User: The target is a DUF1573 domain-containing protein from the Bacteroidota/Chlorobiota group, and the binder is a nanobody.

Target sequence: MNIYPLFQLWPLIVGLLQQPPAIRLSPETVIIADTARYASLHVQLINETDSAIFIKSLHPSCGCVLASVQRNRATKEHPGDIYVSVSLERMDTLQPVVVDVFTSSSATPHLKFNLLKQSKP

Starting nanobody: QVQLVESGGGLVQPGGSLRLSCAASRSISSNFLVGWYRQAPGKERESVASHFNGVVLKYADSVKGRFTISRDNAKNTVYLQMNSLKPEDTAVYYCTTYDLSTGERSWGQGTQVTVSS

Here is the predicted structure of the unmutated complex.
């Protein structure tokens, strides 16, 4: 039985190879229902590494988006935080609105957050 | 870069149906936003339908209840089923994809749909 633990972990090792990147946005993409003039949400900068990283800048693709850093320092214990507010009237459902997030990480200097609008009858 | 080829356009009588297909040159994943635009002569390009990750995001008001967007990821193909066609639907129909991971947009060259009585 003692030798079996390593072989029993093989399916878990394959699953670990499919894990998300250690530095990422959460969520990376949202679909926003067209129920109000504006929508707002928080996007976290997840950092599962041992070194702190910082949000250096935010670049929205559209004047319809306001993006603001709420917590610029991201560590394993405390993610970074971005507040995003968007004007839904100006969004086209075939044109995503993007917030480009630039970080201090040399491994992950650039991340993208995507917003999509779902129109309602 | 993904190449898109539309097919299935043509001449049809009012009340008829057509199914447009948009074949992609390589795999399109669930992280692709896909859709159809149309442009009639002398008119601005109009968004007809859009779809992302199993969810329909929009149908233009003029086509709701008559058109259906779908996709088959195994065949790398996006479809537009057009029923109860009207002369006002006459246009060149363009397929488009947007890769949310890279920001890359691709367009087809278009397929003509003509609805005439």
């Amino acid at each position: 039985m003692n030798i079996y633990p390593l072989f029993q972990l093989w399916p878990l090792i394959v699953g670990l190879l499919q894990q998300p990147p250690a530095i990422r946005l959460s969520p990376e993409t949202v679909i926003i229902a067209d129920t109000a003039r504006y929508a707002s949400l928080h996007v976290q900068l997840i950092n599962e590494t041992d070194s702190a990283i910082f949000i250096k800048s935010l670049h929205p693709s559209c004047g319809c988006v306001l993006a603001s850093v709420q917590r610029n320092r991201a560590t394993k214990e405390h993610p970074g935080d971005i507040y995003v507010s968007v004007s839904l009237e100006r969004m086209d459902t075939l044109q995503p609105v993007v917030v480009d997030v630039f970080t201090s990480s040399s491994a992950t200097p650039h991340l993208k957050f995507n917003l999509l609008k779902q129109s309602k009858p | 870069q993904v190449q898109l080829v539309e097919s299935g356009g043509g001449l049809v009588q009012p009340g008829g149906s057509l199914r447009l297909s948009c074949a992609a040159s390589r795999s399109i994943s669930s992280n692709f936003l896909v859709g159809w635009y149309r442009q009639a002569p002398g008119k601005e390009r109009e968004s007809v339908a859009s779809h992302f990750n199993g969810v329909v995001l929009k149908y233009a008001d003029s086509v709701k209840g008559r058109f259906t967007i779908s996709r088959d990821n195994a065949k790398n193909t996006v479809y537009l089923q057009m029923n109860s066609l009207k002369p006002e639907d006459t246009a060149v129909y363009y397929c488009t994809t947007y890769d949310l991971s890279t920001g890359e947009r691709s367009w087809g060259q278009g397929t003509q749909v003509t609805v005439s009585s």

What is the site like?

Reply: Numbering sequentially along each chain, without an antibody scheme, it includes the target's strand residues T29, I31, K112, N114, L116 and Q118, its loop from D92 to P96, and its tail from S119. The nanobody meets it with all three CDR loops and some framework. Every structure and outcome here comes from computation, with nothing measured.

User: Each round mutates the parent sequence, the best nanobody so far. Round 1 is G35N, L57S and Y98N. G35 grazes target L94, and Y98 rests on target P96. L57 packs against target I31, L116 and Q118 and forms a backbone hydrogen bond with target S119. Where does the variant stand?

Reply: Far behind the parent in predicted binding, with no reliable pose. Serine and asparagine are poor substitutes for large nonpolar surfaces, which may explain it, though the three mutations cannot be separated.

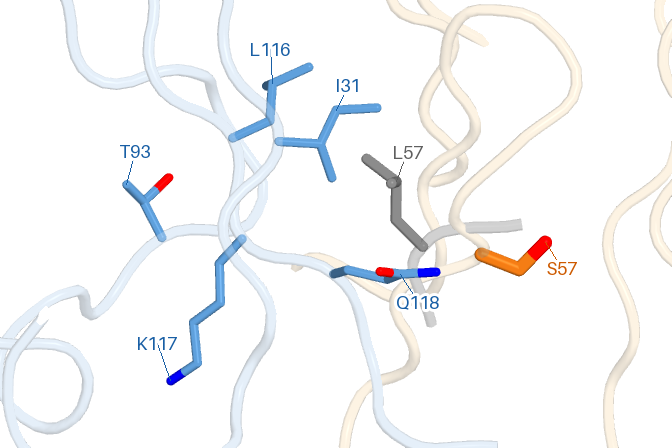
L57S near target I31, L116 and Q118, with the old side chain gray, the new one orange and target residues blue. Only one of the repeated predictions is pictured each time, with dashes for its possible hydrogen bonds; the text follows the consensus of the predictions, so the two can differ.

User: Round 2 is S50Y and L57T. S50 hydrogen-bonds to target T93 and touches target L94, while L57 covers target I31 and L116. Is binding increased, decreased or unchanged?

Reply: Sharply decreased, as predicted, and the pose is uncertain. Tyrosine may crowd the target's loop, and threonine lacks leucine's reach.

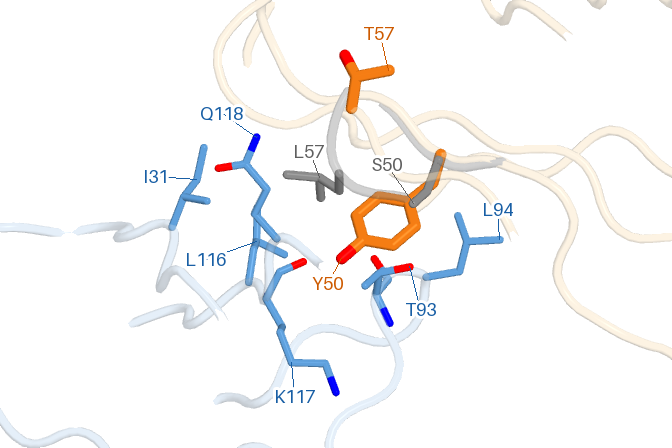
L57T and S50Y laid onto the parent's pose, near target I31, T93, L94 and L116.

User: Round 3 is F52L, L57A and S101Y. F52 lies against target T29, I31 and L116, sharing the last two with L57. S101 brushes target K112. Keep or toss?

Reply: Toss; predicted binding is much worse, with no convincing placement. Shrinking both CDR2 side chains probably leaves the target's hydrophobic I31 and L116 poorly covered.

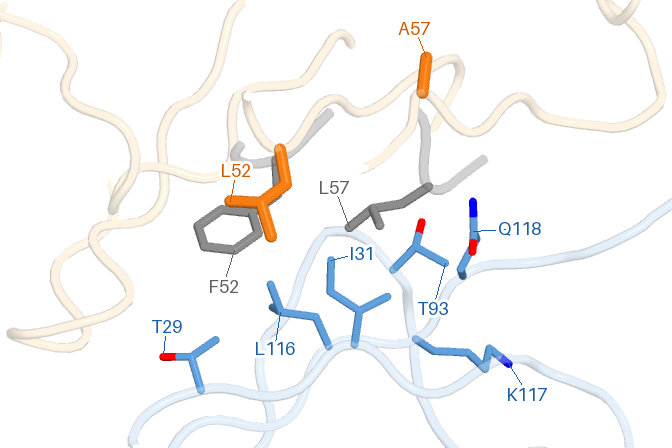
L57A and F52L laid onto the parent's pose, near target T29, I31 and L116.

User: Round 4 is L57A, Y98V and T102Y. L57 sits on that hydrophobic patch, Y98 on target P96, and T102 just reaches target K112. What happens to affinity?

Reply: Predicted affinity falls steeply, and no pose is dependable. Every variant so far shortens L57, making it a suspect, though never in isolation.

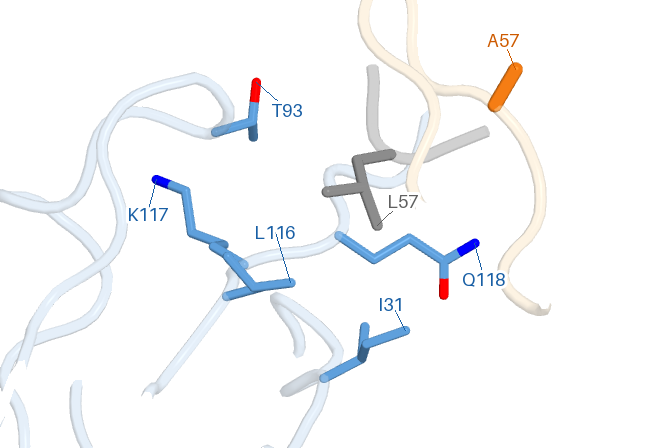
L57A laid onto the parent's pose, near target I31, L116 and Q118.

User: Round 5 is F52P and T102S. F52 covers target T29, I31 and L116, and T102 skims target K112. Is this favourable?

Reply: No, it is predicted to be very unfavourable, without a settled pose. Proline removes the aromatic ring and constrains the backbone, a likelier cause than trimming T102.

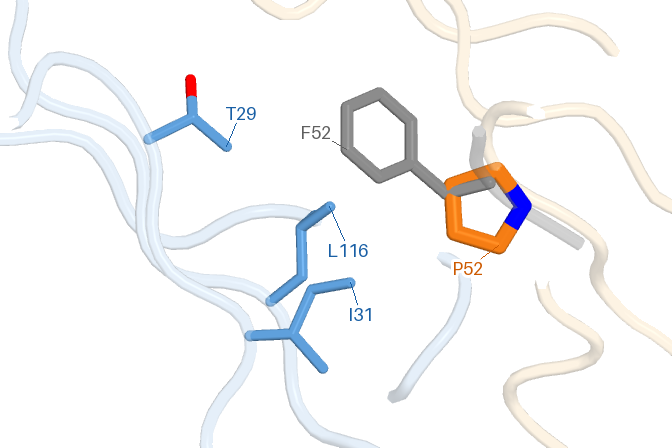
F52P laid onto the parent's pose, near target T29, I31 and L116.

User: Round 6 is F52D, V56A and R105K. F52 is the ring on target I31 and L116. V56 has a backbone hydrogen bond with target Q118, and R105 bonds to target Q95 and the backbone of target L94. How does it compare?

Reply: It trails far behind in predicted binding, and its placement is unclear. Aspartate puts charge against a nonpolar surface, and lysine may not reproduce arginine's two-way bonding.

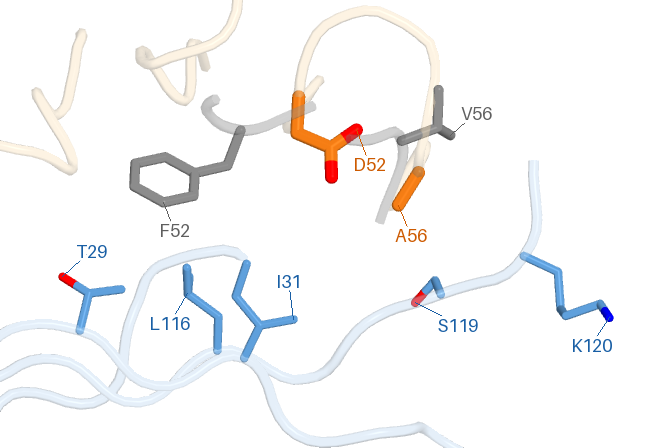
F52D and V56A with target T29, I31, L116 and S119.

User: Round 7 is N31I and F52L. N31 lightly touches target T29, and F52 spans target T29, I31 and L116. Which way does binding move?

Reply: Predicted binding decreases greatly. The new isoleucine finds no lasting contact, L52 reaches only target I31, and S50 loses its bond to target T93. Leucine seems unable to span what the ring does.

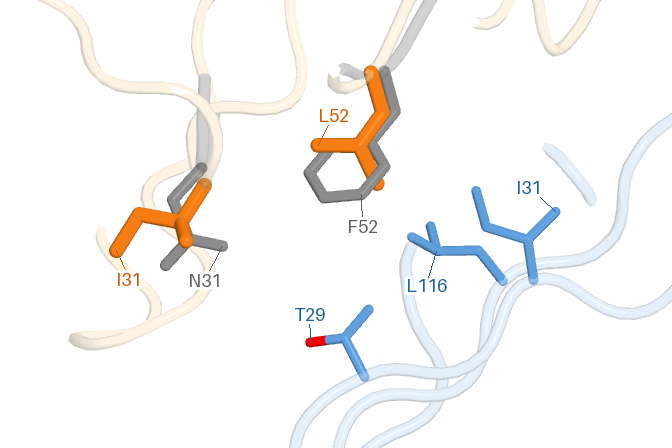
F52L and N31I with target T29, I31 and L116.

User: Round 8 is Y98H and L100F. Both old residues touch target P96. L100 also packs against target N114 and L116, with a backbone hydrogen bond to the former. Keep or toss?

Reply: Toss; modelled binding worsens greatly, with no trustworthy pose. Phenylalanine may fit leucine's space badly, or histidine may be too polar against the proline.

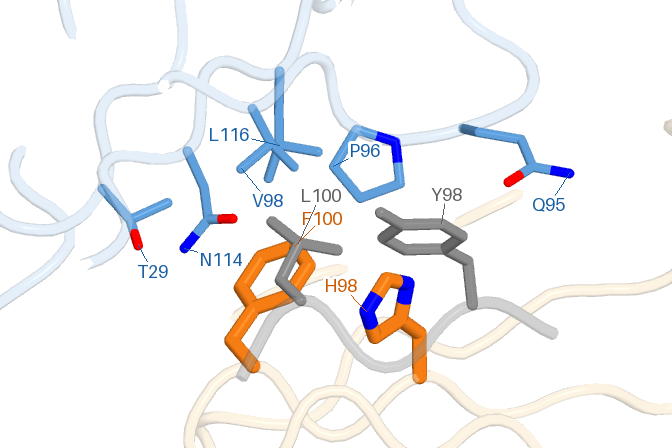
L100F and Y98H with target P96, N114 and L116.

User: Round 9 is F52Y, S101D and G103N. F52 contacts target T29, I31 and L116, while S101 and G103 only graze target K112. What does affinity do?

Reply: Predicted affinity rises, and this becomes the parent sequence. Y52 retains all three contacts. N103 packs against target K112 and hydrogen-bonds to it and target N114, while D101 and L100 gain backbone bonds with that lysine. The gain plausibly comes from fastening CDR3 to this polar strand, although no mutation is tested alone.

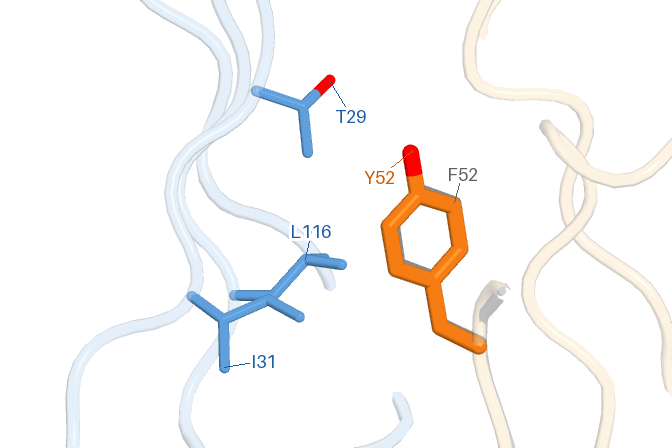
F52Y with target T29, I31 and L116.

User: Round 10 is S50R, V55A and D101S. S50 meets target T93 and L94, V55 brushes target I31 and Q118, and D101 has its backbone bond with target K112. Is this favourable?

Reply: No, it is predicted to be unfavourable. R50 bonds to the backbone of target T93 and L94, but L33 loses target L94 and K58 loses target T93, so arginine may displace its neighbours. A55 has no stable contact. S101 keeps the backbone bond, which evidently does not require aspartate.

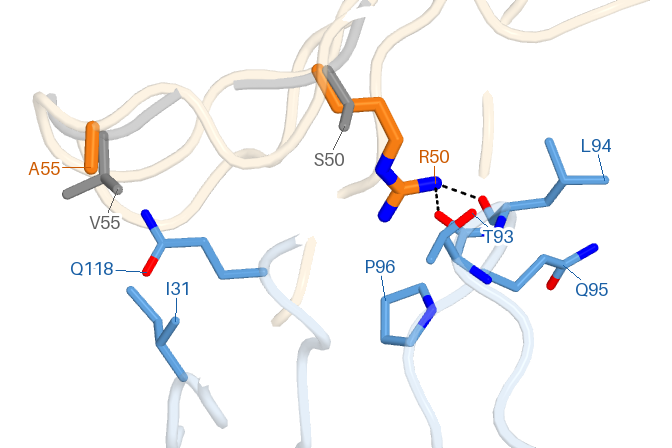
S50R and V55A with target I31, T93, L94 and Q118.

User: Round 11 is K58G and Y98V. K58 leans on target T93 and S119, and Y98 on target P96. Where does the variant stand?

Reply: Ahead in predicted binding, so it is the new parent sequence. G58 makes only glancing contact, and V98 still packs against target P96. S47 gains a hydrogen bond to target D92, S50 packs against target T93, and L57 adds a bond with target S119, though K64 loses one to target P121. Less bulk may let the target's loop settle closer. The gain also suggests that Y98V is not the main problem in round 4.

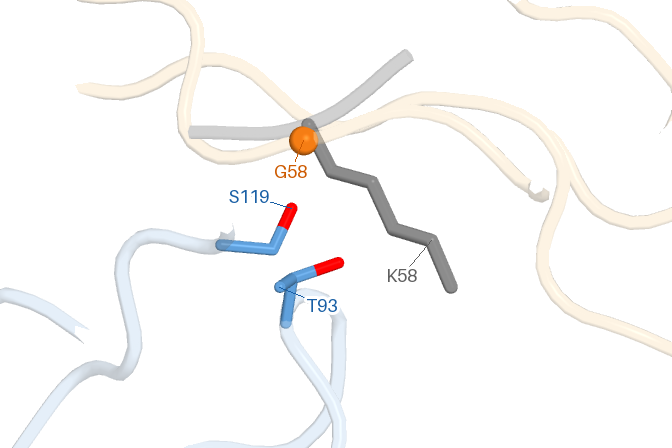
K58G with target T93 and S119.

User: Round 12 is L33N, Y52F and L100M. L33 covers target L94 and P96, Y52 target T29, I31 and L116, and L100 target P96, N114 and L116. How does binding change?

Reply: It decreases sharply in the prediction. F52 and M100 preserve their contacts, but N33 loses target L94, and S47 and S50 let go of target D92 and T93. A polar residue beside the target's leucine probably unsettles that loop.

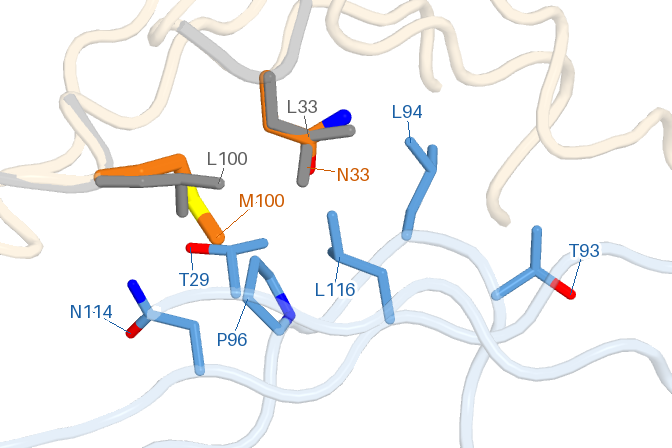
L100M and L33N with target L94, P96, N114 and L116.

User: Round 13 is G58R and Y59K. Both old residues graze target S119, and G58 also grazes target T93. Keep or toss?

Reply: Toss; predicted binding is far worse. R58 makes only slight contact and K59 nothing steady. Despite new contacts by V55 and K64, the bonds from S47 and S50 to target D92 and T93 disappear. Restoring bulk at 58 may push that loop away.

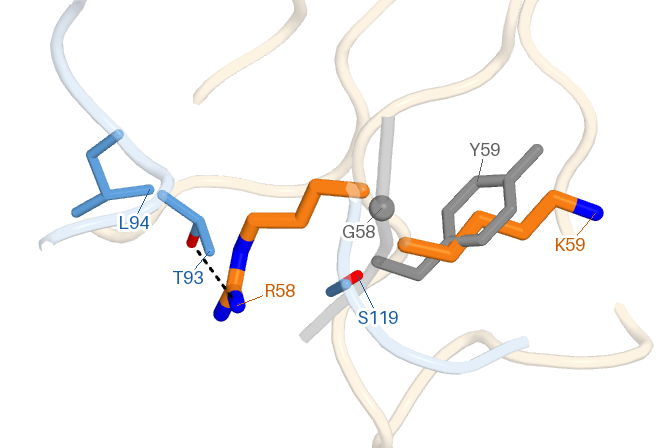
G58R and Y59K with target T93, L94 and S119.

User: Round 14 is L100Y and D101W. L100 nestles among target P96, N114 and L116, and both residues have backbone bonds with target K112. What happens to affinity?

Reply: Predicted affinity drops a long way. Both bonds with target K112 survive, and Y100 hydrogen-bonds to target T29 and the backbone of target E28. However, it leaves target P96 and L116, and N103 loses its bond to target N114. The new polar contacts apparently cannot replace leucine's packing.

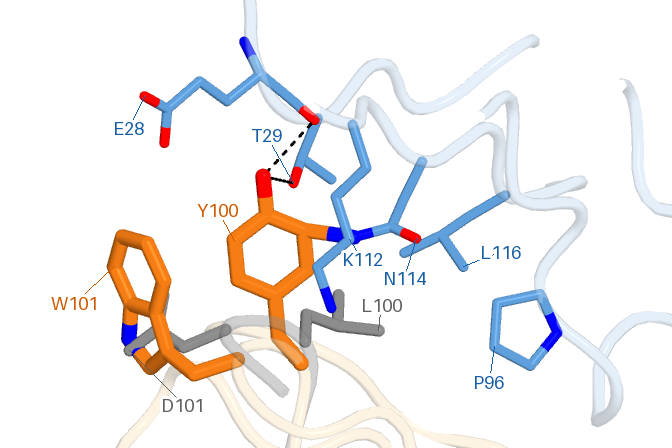
L100Y and D101W with target E28, T29, P96, K112 and L116.

User: Round 15 is L57M, L100F and T102R. L57 and L100 both touch target L116 within their wider contacts, and T102 skims target K112. Is this favourable?

Reply: No, the prediction is strongly unfavourable. M57 packs like leucine but drops one bond with target S119, and R102 finds no steady partner. F100 loses target L116 and the backbone bond with target N114, while D101 loses its bond with target K112. Again, a ring at 100 seems to unseat CDR3.

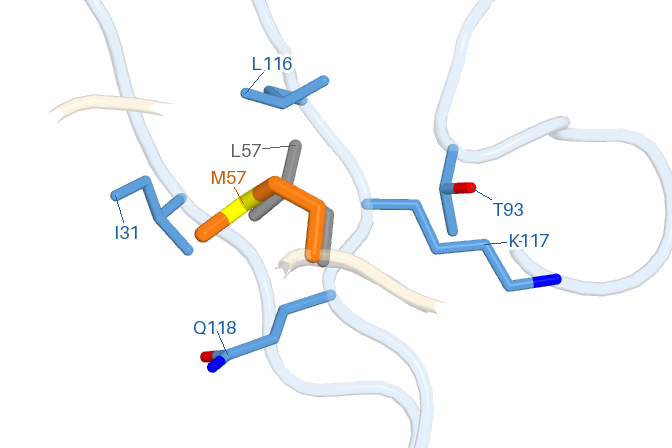
L57M with target I31, L116 and Q118.

User: Round 16 is T96M and V98I. The nanobody's T96 touches target L94, and its V98 touches target P96. How does it compare with the parent?

Reply: Far behind in predicted binding. I98 keeps the proline contact, but M96 and L33 both lose target L94, and the bonds from S47 and S50 to target D92 and T93 vanish. The extra bulk may dislodge that loop.

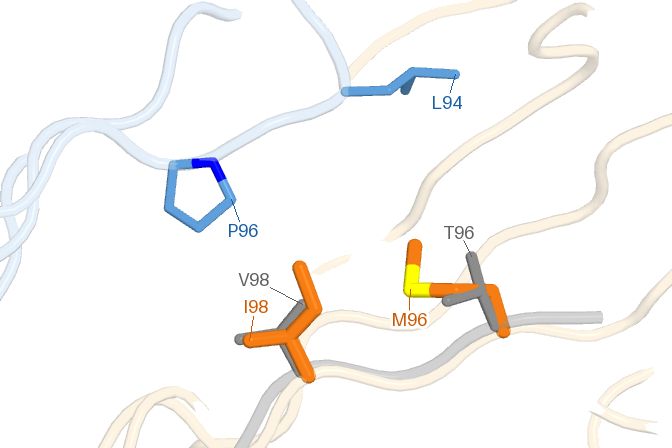
V98I and T96M with target L94 and P96.

User: Round 17 is L57F, V98T and T102F. L57 packs against target I31, L116 and Q118, the nanobody's V98 against target P96, and T102 brushes target K112. Increased, decreased or unchanged?

Reply: Predicted binding is greatly decreased. F57 adds target K117 but loses one bond with target S119, T98 still touches target P96, and F102 has no lasting contact. These modest differences do not explain so large a fall.

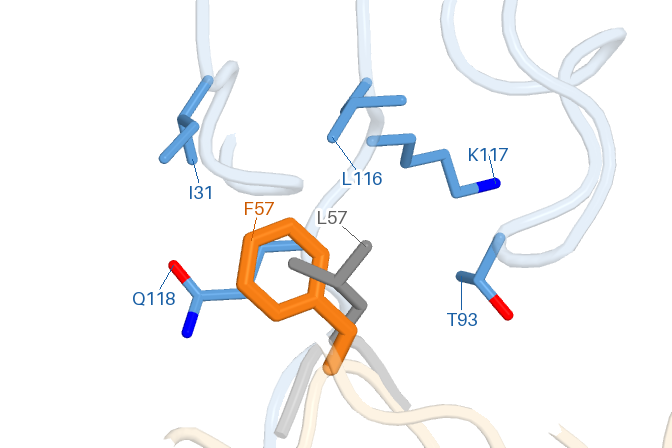
L57F with target I31, L116, K117 and Q118.

User: Which design is best overall?

Reply: The round 11 variant, carrying F52Y, K58G, Y98V, S101D and G103N. It is predicted to bind far better than the starting nanobody, with a confidently modelled interface.

Its sequence: QVQLVESGGGLVQPGGSLRLSCAASRSISSNFLVGWYRQAPGKERESVASHYNGVVLGYADSVKGRFTISRDNAKNTVYLQMNSLKPEDTAVYYCTTVDLDTNERSWGQGTQVTVSS

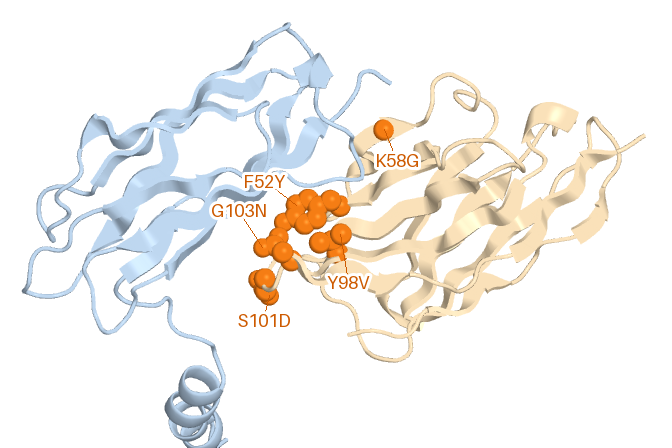
The final complex, with the target pale blue, the nanobody pale orange and side chains that differ from the start as orange spheres.

User: What does this target want from a binder?

Reply: The predictions favour an aromatic ring at nanobody position 52 and leucines at 57 and 100, together covering the target's I31, L116 and P96. For the target's D92 to P96 loop, they favour nonpolar packing from L33 and V98, compact neighbours in S47, S50, G58 and T96, and hydrogen bonds from R105. At the target's K112 and N114, they favour a polar N103 alongside backbone bonds from L100 and D101.

They argue against shrinking 52 or 57, putting polar groups at 33 or a ring at 100, and adding bulk at 50, 58 or 96. Since every round combines mutations, each single-position preference remains an inference.